User: The target is ribosome hibernation promoting factor from Candidatus Kryptonia.

Target sequence: MAVRITGHHVEMTEQIKNYIEKEVTRLDKFFNGIIDVEVILRQDTKHNHLKEVGIMVKVYEHKLTAKATDQDILKAFDKSLTKVEKQLIKFKDKLKSHR

Starting nanobody, numbered sequentially along its chain: QVQLVESGGGLVQAGGSLRLSCAASGRTLDIAVMGWFRQAPGKEREFVAAIDLVFDRTYYADSVKGRFTISRDNAKNTVYLQMNSLKPEDTAVYYCAADESFRGSTSSSDWDYWGQGTQVTVSS

Predicted structure:
Amino acid sequence: MAVRITGHHVEMTEQIKNYIEKEVTRLDKFFNGIIDVEVILRQDTKHNHLKEVGIMVKVYEHKLTAKATDQDILKAFDKSLTKVEKQLIKFKDKLKSHR
Amino acid sequence: QVQLVESGGGLVQAGGSLRLSCAASGRTLDIAVMGWFRQAPGKEREFVAAIDLVFDRTYYADSVKGRFTISRDNAKNTVYLQMNSLKPEDTAVYYCAADESFRGSTSSSDWDYWGQGTQVTVSS
């Protein structure tokens, strides 16, 4: 599993990077077949107090994407991660049904 | 909570071009993907194109690759579908769609928000 974290106009501390990497590593333990994870952190261009976190997970030949915003960058990440986890669960269920 | 309004449909001769627009309003902060579906009379709604608003990745149905281009205006919560080299087979109602997540699905049931549609008619 490869992990890429990119920040755009966001203060990226080592604490933020370590938290994100830990949570993404947990995804890999939870779901088989994760190839890549991309995380983008942005300052919202219309709302300076809001942070945006986007997450893309490549699993087999599929890409799952989610986005969330919050005043706190880690809360925005947690919300976005929850959305991706829900999509991974639905994806896993579809694979079982295909079989 | 999210409203999508399409515009730009109409009648065009085969080989011609049209540009569709879709404006999103309401609670748009968490919209991660926008795209286009189309439905011809008596047929199921089919995927046309999508753009990932986070990573700017684009996706196209095989039937439109090389002819259609999806793009967005970051300032206006608006996506566009530039349709070139139009064929009579492209005649359909075109629907804008959006969702808070994208799992690479071309199934219309996986998308939560829909516009009312705009008619595109391509005459031979």

All structures and binding effects here are computed, not measured. Is binding preserved, improved or reduced following D30Y/I31L in the nanobody?

Advisor: Predicted binding is greatly reduced, with no reliable bound arrangement. In CDR1, Asp30 hydrogen-bonds to target Thr69 and forms a salt bridge with target Lys83, while the Ile31 backbone bonds to target Lys67. Tyrosine removes the charge and adds bulk, though either substitution could be responsible. The starting design remains the baseline.

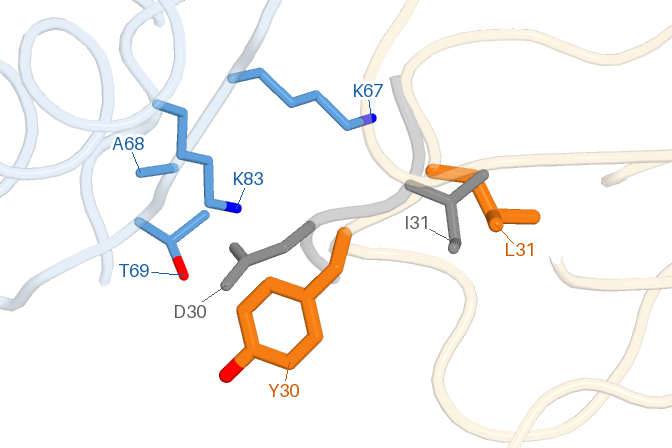
D30Y/I31L, with old side chains gray, new ones orange, and target Lys67, Thr69 and Lys83 blue. Each close-up shows one of several predicted models, with close polar atoms joined by dashes; the text goes by what most predictions agree on, which may be fewer bonds.

User: Does F102W/R103E hurt binding?

Advisor: No, predicted binding is essentially unchanged, so the baseline stays. In CDR3, Trp102 keeps the backbone hydrogen bond to target Thr65. Glu103 gives up arginine's contacts with target Gln87 and Lys90, but turns a like-charge encounter with Lys94 into a salt bridge. These gains and losses may cancel.

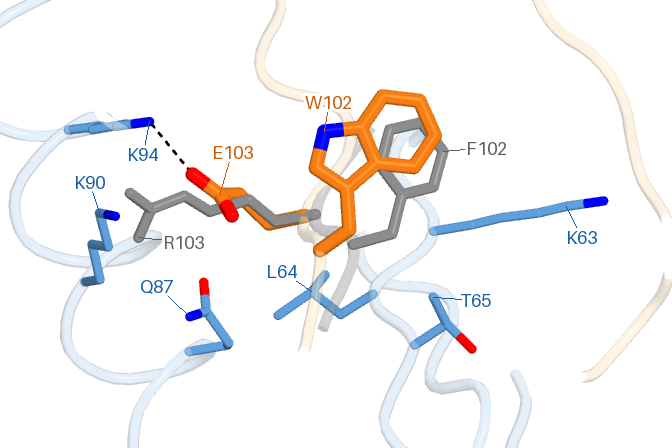
F102W/R103E beside target Thr65, Gln87, Lys90 and Lys94.

User: Does A32K/F55N strengthen or weaken the complex?

Advisor: It weakens the modelled complex severely, leaving the nanobody's placement uncertain. Binder Ala32 rests against target Ala66, and Phe55 in CDR2 covers a strand surface including target Ile40, Gly54 and Met56. Asparagine probably covers that largely nonpolar patch poorly, and lysine may not fit alanine's space.

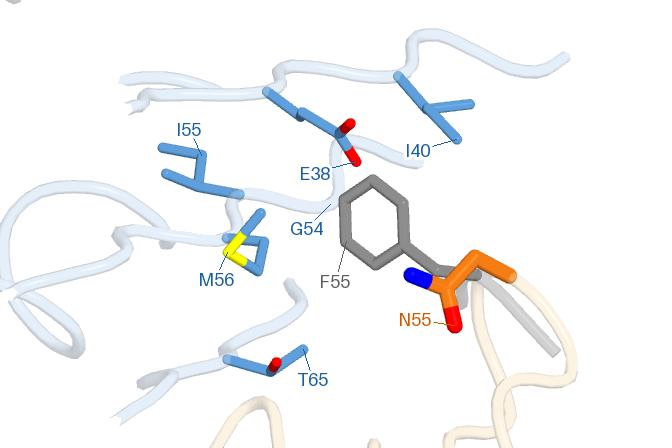
F55N overlaid on the baseline pose, near target Ile40, Gly54 and Met56.

User: How would I31R/F102Y change engagement with the target?

Advisor: It is predicted to weaken engagement sharply, and no dependable structure emerges. Binder Ile31 and Phe102 bond through their backbones to target Lys67 and Thr65, respectively. New side chains could in principle keep those bonds, so the contacts do not explain the loss.

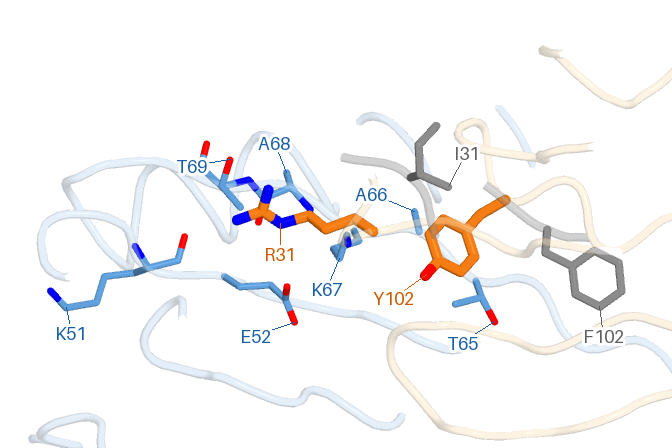
I31R/F102Y overlaid on the baseline pose, near target Thr65 and Lys67.

User: Is binding preserved, improved or reduced following F55L/D110L?

Advisor: Computed binding is much reduced, without a clear docking position. Leucine is hydrophobic but lacks the broad ring of binder Phe55, and replacing binder Asp110 removes a salt bridge to Lys94 on the target's helix. This round cannot separate the two effects.

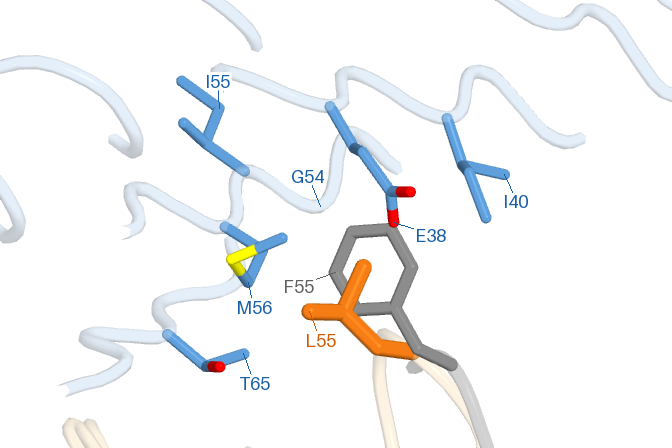
F55L overlaid on the baseline pose, near target Glu38, Ile40 and Met56.

User: Does L29H/D30N hurt binding?

Advisor: Yes, predicted binding suffers badly, and the new contacts cannot be assigned. Binder Leu29 bonds through its backbone to target Lys67, and histidine makes this position more polar. Asn30 keeps aspartate's shape without the charge that pairs with target Lys83. Either change may matter.

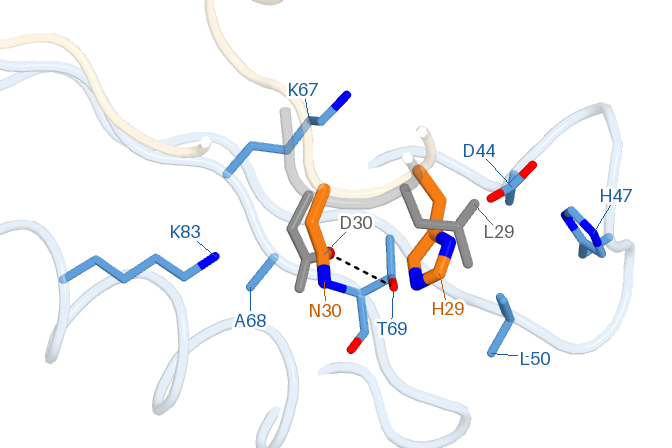
L29H/D30N beside target Leu50, Lys67, Thr69 and Lys83.

User: Does S101D/R103A strengthen or weaken the complex?

Advisor: It does neither in the prediction, and is not kept. Binder Asp101 retains serine's hydrogen bond to target Gln87, while Ala103 only grazes target Lys63 and Leu64. Losing arginine's packing may be offset by less repulsion from target Lys90 and Lys94. Binder Asp30 also loses its bonds to target Thr69 and Lys83, suggesting that those bonds alone do not explain the earlier CDR1 losses.

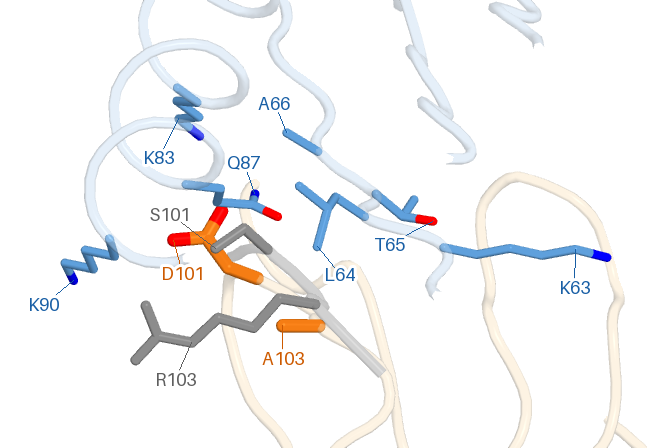
S101D/R103A beside target Leu64, Ala66, Gln87 and Lys90.

User: How would S101N/F102T change engagement?

Advisor: Expected engagement is far weaker, with no trustworthy fit. Binder Ser101 sits against target Ala66 and Gln87, yet similarly sized aspartate is tolerated there, so asparagine's bulk is an unconvincing cause. Branched Thr102 might disturb the backbone pairing with target Thr65, but it is not tested alone.

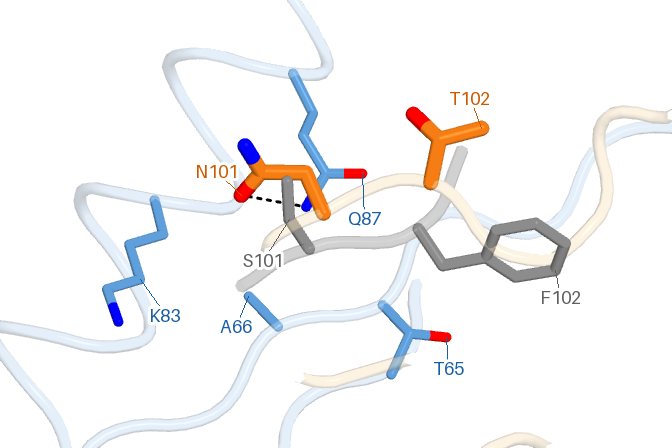
S101N/F102T beside target Thr65, Ala66 and Gln87.

User: Is binding preserved, improved or reduced following E100T/R103D?

Advisor: Predicted binding is preserved, and the baseline stands. Binder Thr100 loses glutamate's salt bridge to target Lys83, Asp103 makes only glancing contacts, and CDR1 loses some contact with target Ala66 and Thr69. Removing arginine's positive charge near the target's lysines may again compensate.

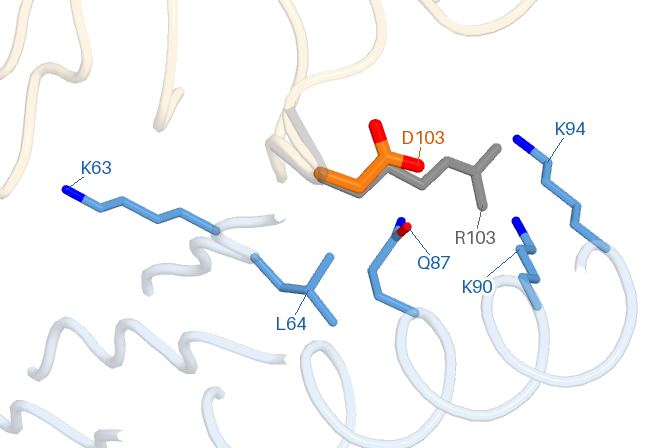
R103D beside target Leu64, Gln87, Lys90 and Lys94.

User: Does G104S/S105I hurt binding?

Advisor: No, it is predicted to help, and this variant becomes the baseline. Binder Ser104 keeps glycine's backbone pairing with target Lys63 and adds another hydrogen bond to that residue's backbone. Ile105 lies against target His62, where serine has no lasting contact. Either addition could account for the gain, which comes despite binder Val54 losing some packing.

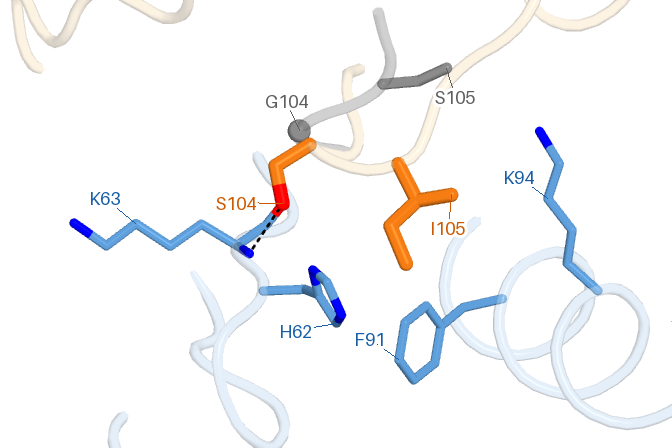
G104S/S105I beside target His62, Lys63, Phe91 and Lys94.

User: Does R57S/E100T strengthen or weaken the complex?

Advisor: It greatly weakens the predicted complex, whose geometry becomes uncertain. Binder Arg57 pairs with target Glu38 and touches Met56, while binder Glu100 pairs with target Lys83. The earlier tolerance of E100T points toward Arg57, or toward losing both salt bridges at once, although the background differs.

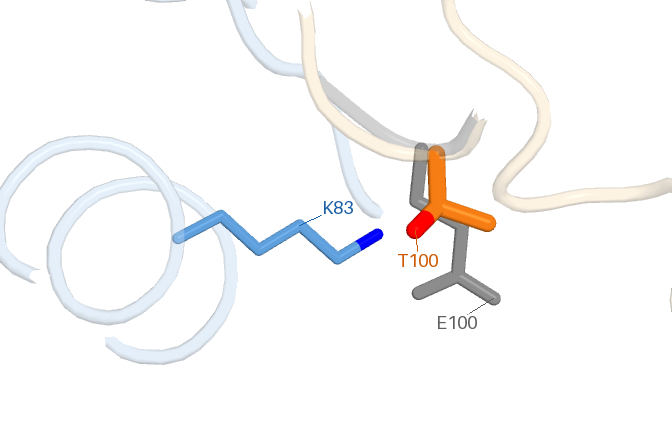
E100T beside target Lys83.

User: How would Y59M/D110H change engagement?

Advisor: Modelled engagement falls steeply, with no settled binding mode. Binder Tyr59 leans against target Lys63, and Asp110 pairs with target Lys94. Methionine lacks the flat ring and histidine lacks the negative charge, so both contacts may suffer.

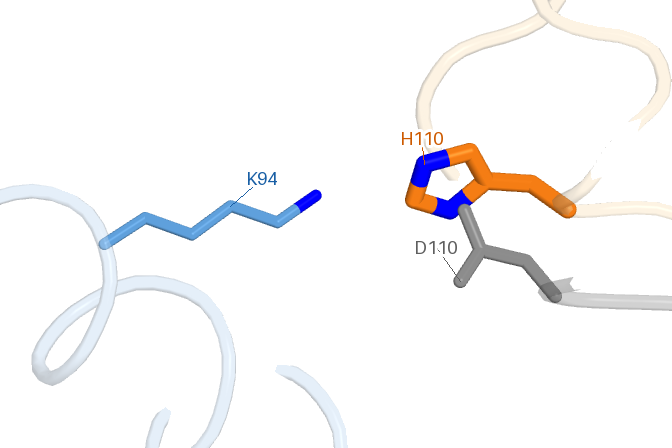
D110H beside target Lys94.

User: Is binding preserved, improved or reduced following V54M/S101A?

Advisor: Predicted binding is improved, and both substitutions join the baseline. Binder Val54 touches target Lys67 and bonds through its backbone to Arg42. The longer, flexible methionine loses that bond but spreads across target Ile40, Arg42, Glu52, Val53, Gly54 and Lys67. Binder Ala101 still fits against target Ala66 and Gln87 without serine's hydrogen bond. Broader packing is a plausible cause, though neither substitution is isolated.

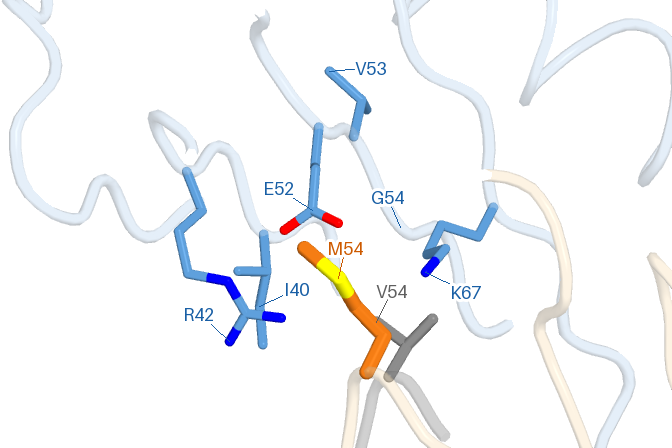
V54M beside target Ile40, Arg42, Glu52 and Lys67.

User: Does L29I/F55Y hurt binding?

Advisor: Yes, computed binding is far worse. Binder Ile29 keeps the backbone bond to target Lys67 but exchanges contact with Leu50 for Thr69. Tyr55 retains the ring's packing and adds hydrogen bonds to the target backbone at Glu38, Gly54, Ile55 and Met56, while binder Met54 loses target Val53. These contacts do not readily explain such a drop, although burying a hydroxyl can cost more than its bonds repay.

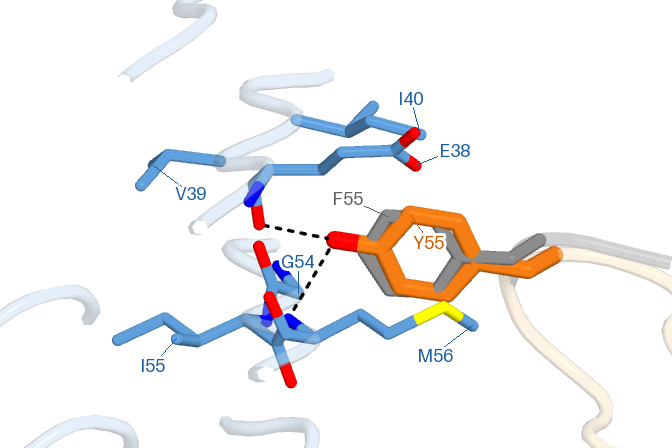
F55Y beside target Glu38, Gly54, Ile55 and Met56.

User: Does L29F/F55V strengthen or weaken the complex?

Advisor: It is expected to weaken it drastically, and yields no convincing placement. Valine is probably too short to span the strand patch under binder Phe55, while phenylalanine at binder position 29 may crowd target Leu50.

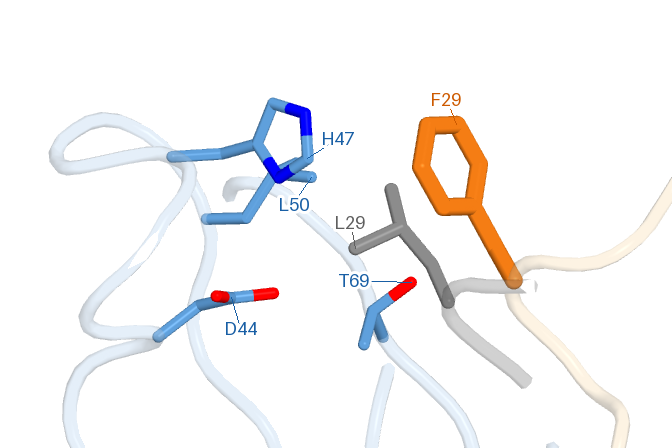
L29F beside target Asp44, His47, Leu50 and Thr69.

User: How would I31E/D52L change engagement?

Advisor: Predicted engagement is much weaker, with the bound structure unresolved. Leucine's side chain cannot replace the hydrogen bond from binder Asp52 to target Thr65. Glutamate also puts a charge on binder position 31, whose backbone bonds to target Lys67. Either could contribute.

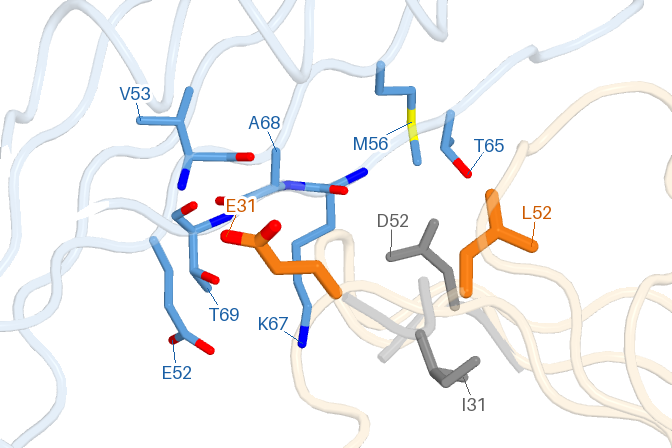
I31E/D52L overlaid on the baseline pose, near target Thr65 and Lys67.

User: Is binding preserved, improved or reduced following R103L?

Advisor: Predicted binding is improved, and this single substitution is kept. Binder Arg103 hydrogen-bonds to target Gln87 but holds a positive charge near Lys90 and Lys94. Leucine instead nestles among target Leu64, Lys90, Phe91 and Lys94. Binder Ile105 also gains contact with target Phe91 and Lys94, and Asp110 gains a salt bridge to target Lys90. Since the paired variants carrying glutamate, alanine or aspartate here bring no gain, hydrophobic filling probably matters beyond removing the positive charge.

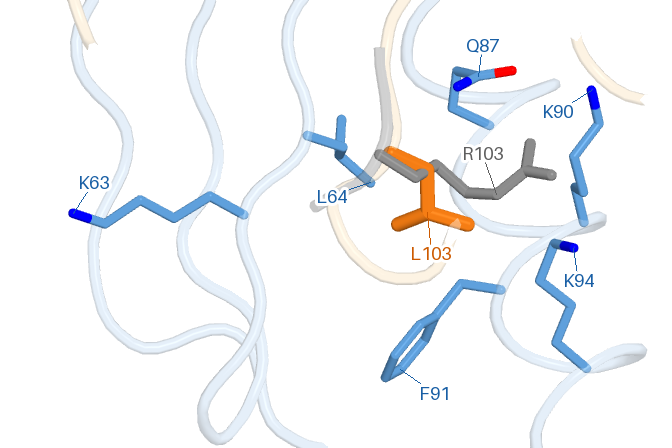
R103L beside target Leu64, Lys90, Phe91 and Lys94.

User: Which design is best overall, and what does this target want from a binder?

Advisor: The best carries V54M/S101A/R103L/G104S/S105I and is predicted to bind far better than the start, with a confidently modelled interface.

Its sequence: QVQLVESGGGLVQAGGSLRLSCAASGRTLDIAVMGWFRQAPGKEREFVAAIDLMFDRTYYADSVKGRFTISRDNAKNTVYLQMNSLKPEDTAVYYCAADEAFLSITSSSDWDYWGQGTQVTVSS

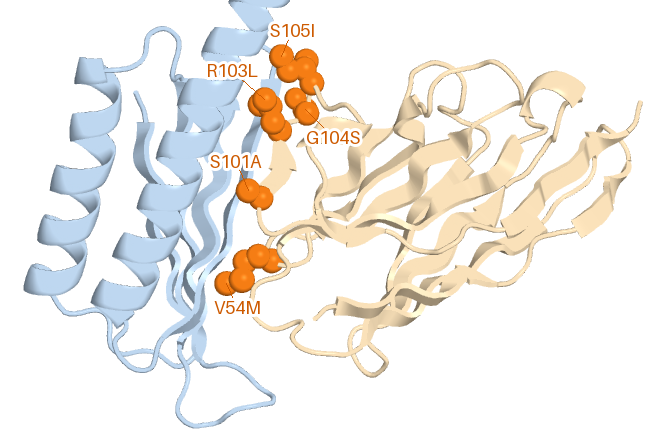
The whole final complex, with the target pale blue, the binder pale orange and side chains that differ from the start as orange spheres.

The predictions favor hydrophobic packing around a run of backbone hydrogen bonds, which link binder positions 29, 31, 102 and 104 to target Lys63, Thr65 and Lys67. In CDR2, they favor flexible Met54 and aromatic Phe55 over the target's strands near Ile40, with polar Asp52 bonding to target Thr65. In CDR3, they favor compact Ala101, an aromatic residue at 102, hydrogen-bonding Ser104, and nonpolar Leu103 and Ile105 near target Phe91. Acidic Glu100 and Asp110 complement the target's helical lysines, though Glu100 appears replaceable in one setting.

They argue against a positive charge at binder position 103, and for caution in replacing binder Leu29, Asp30, Ile31, Phe55 or Asp110. Every variant altering those five is predicted to bind far worse, even with conservative replacements, but each carries two substitutions, so individual blame remains uncertain.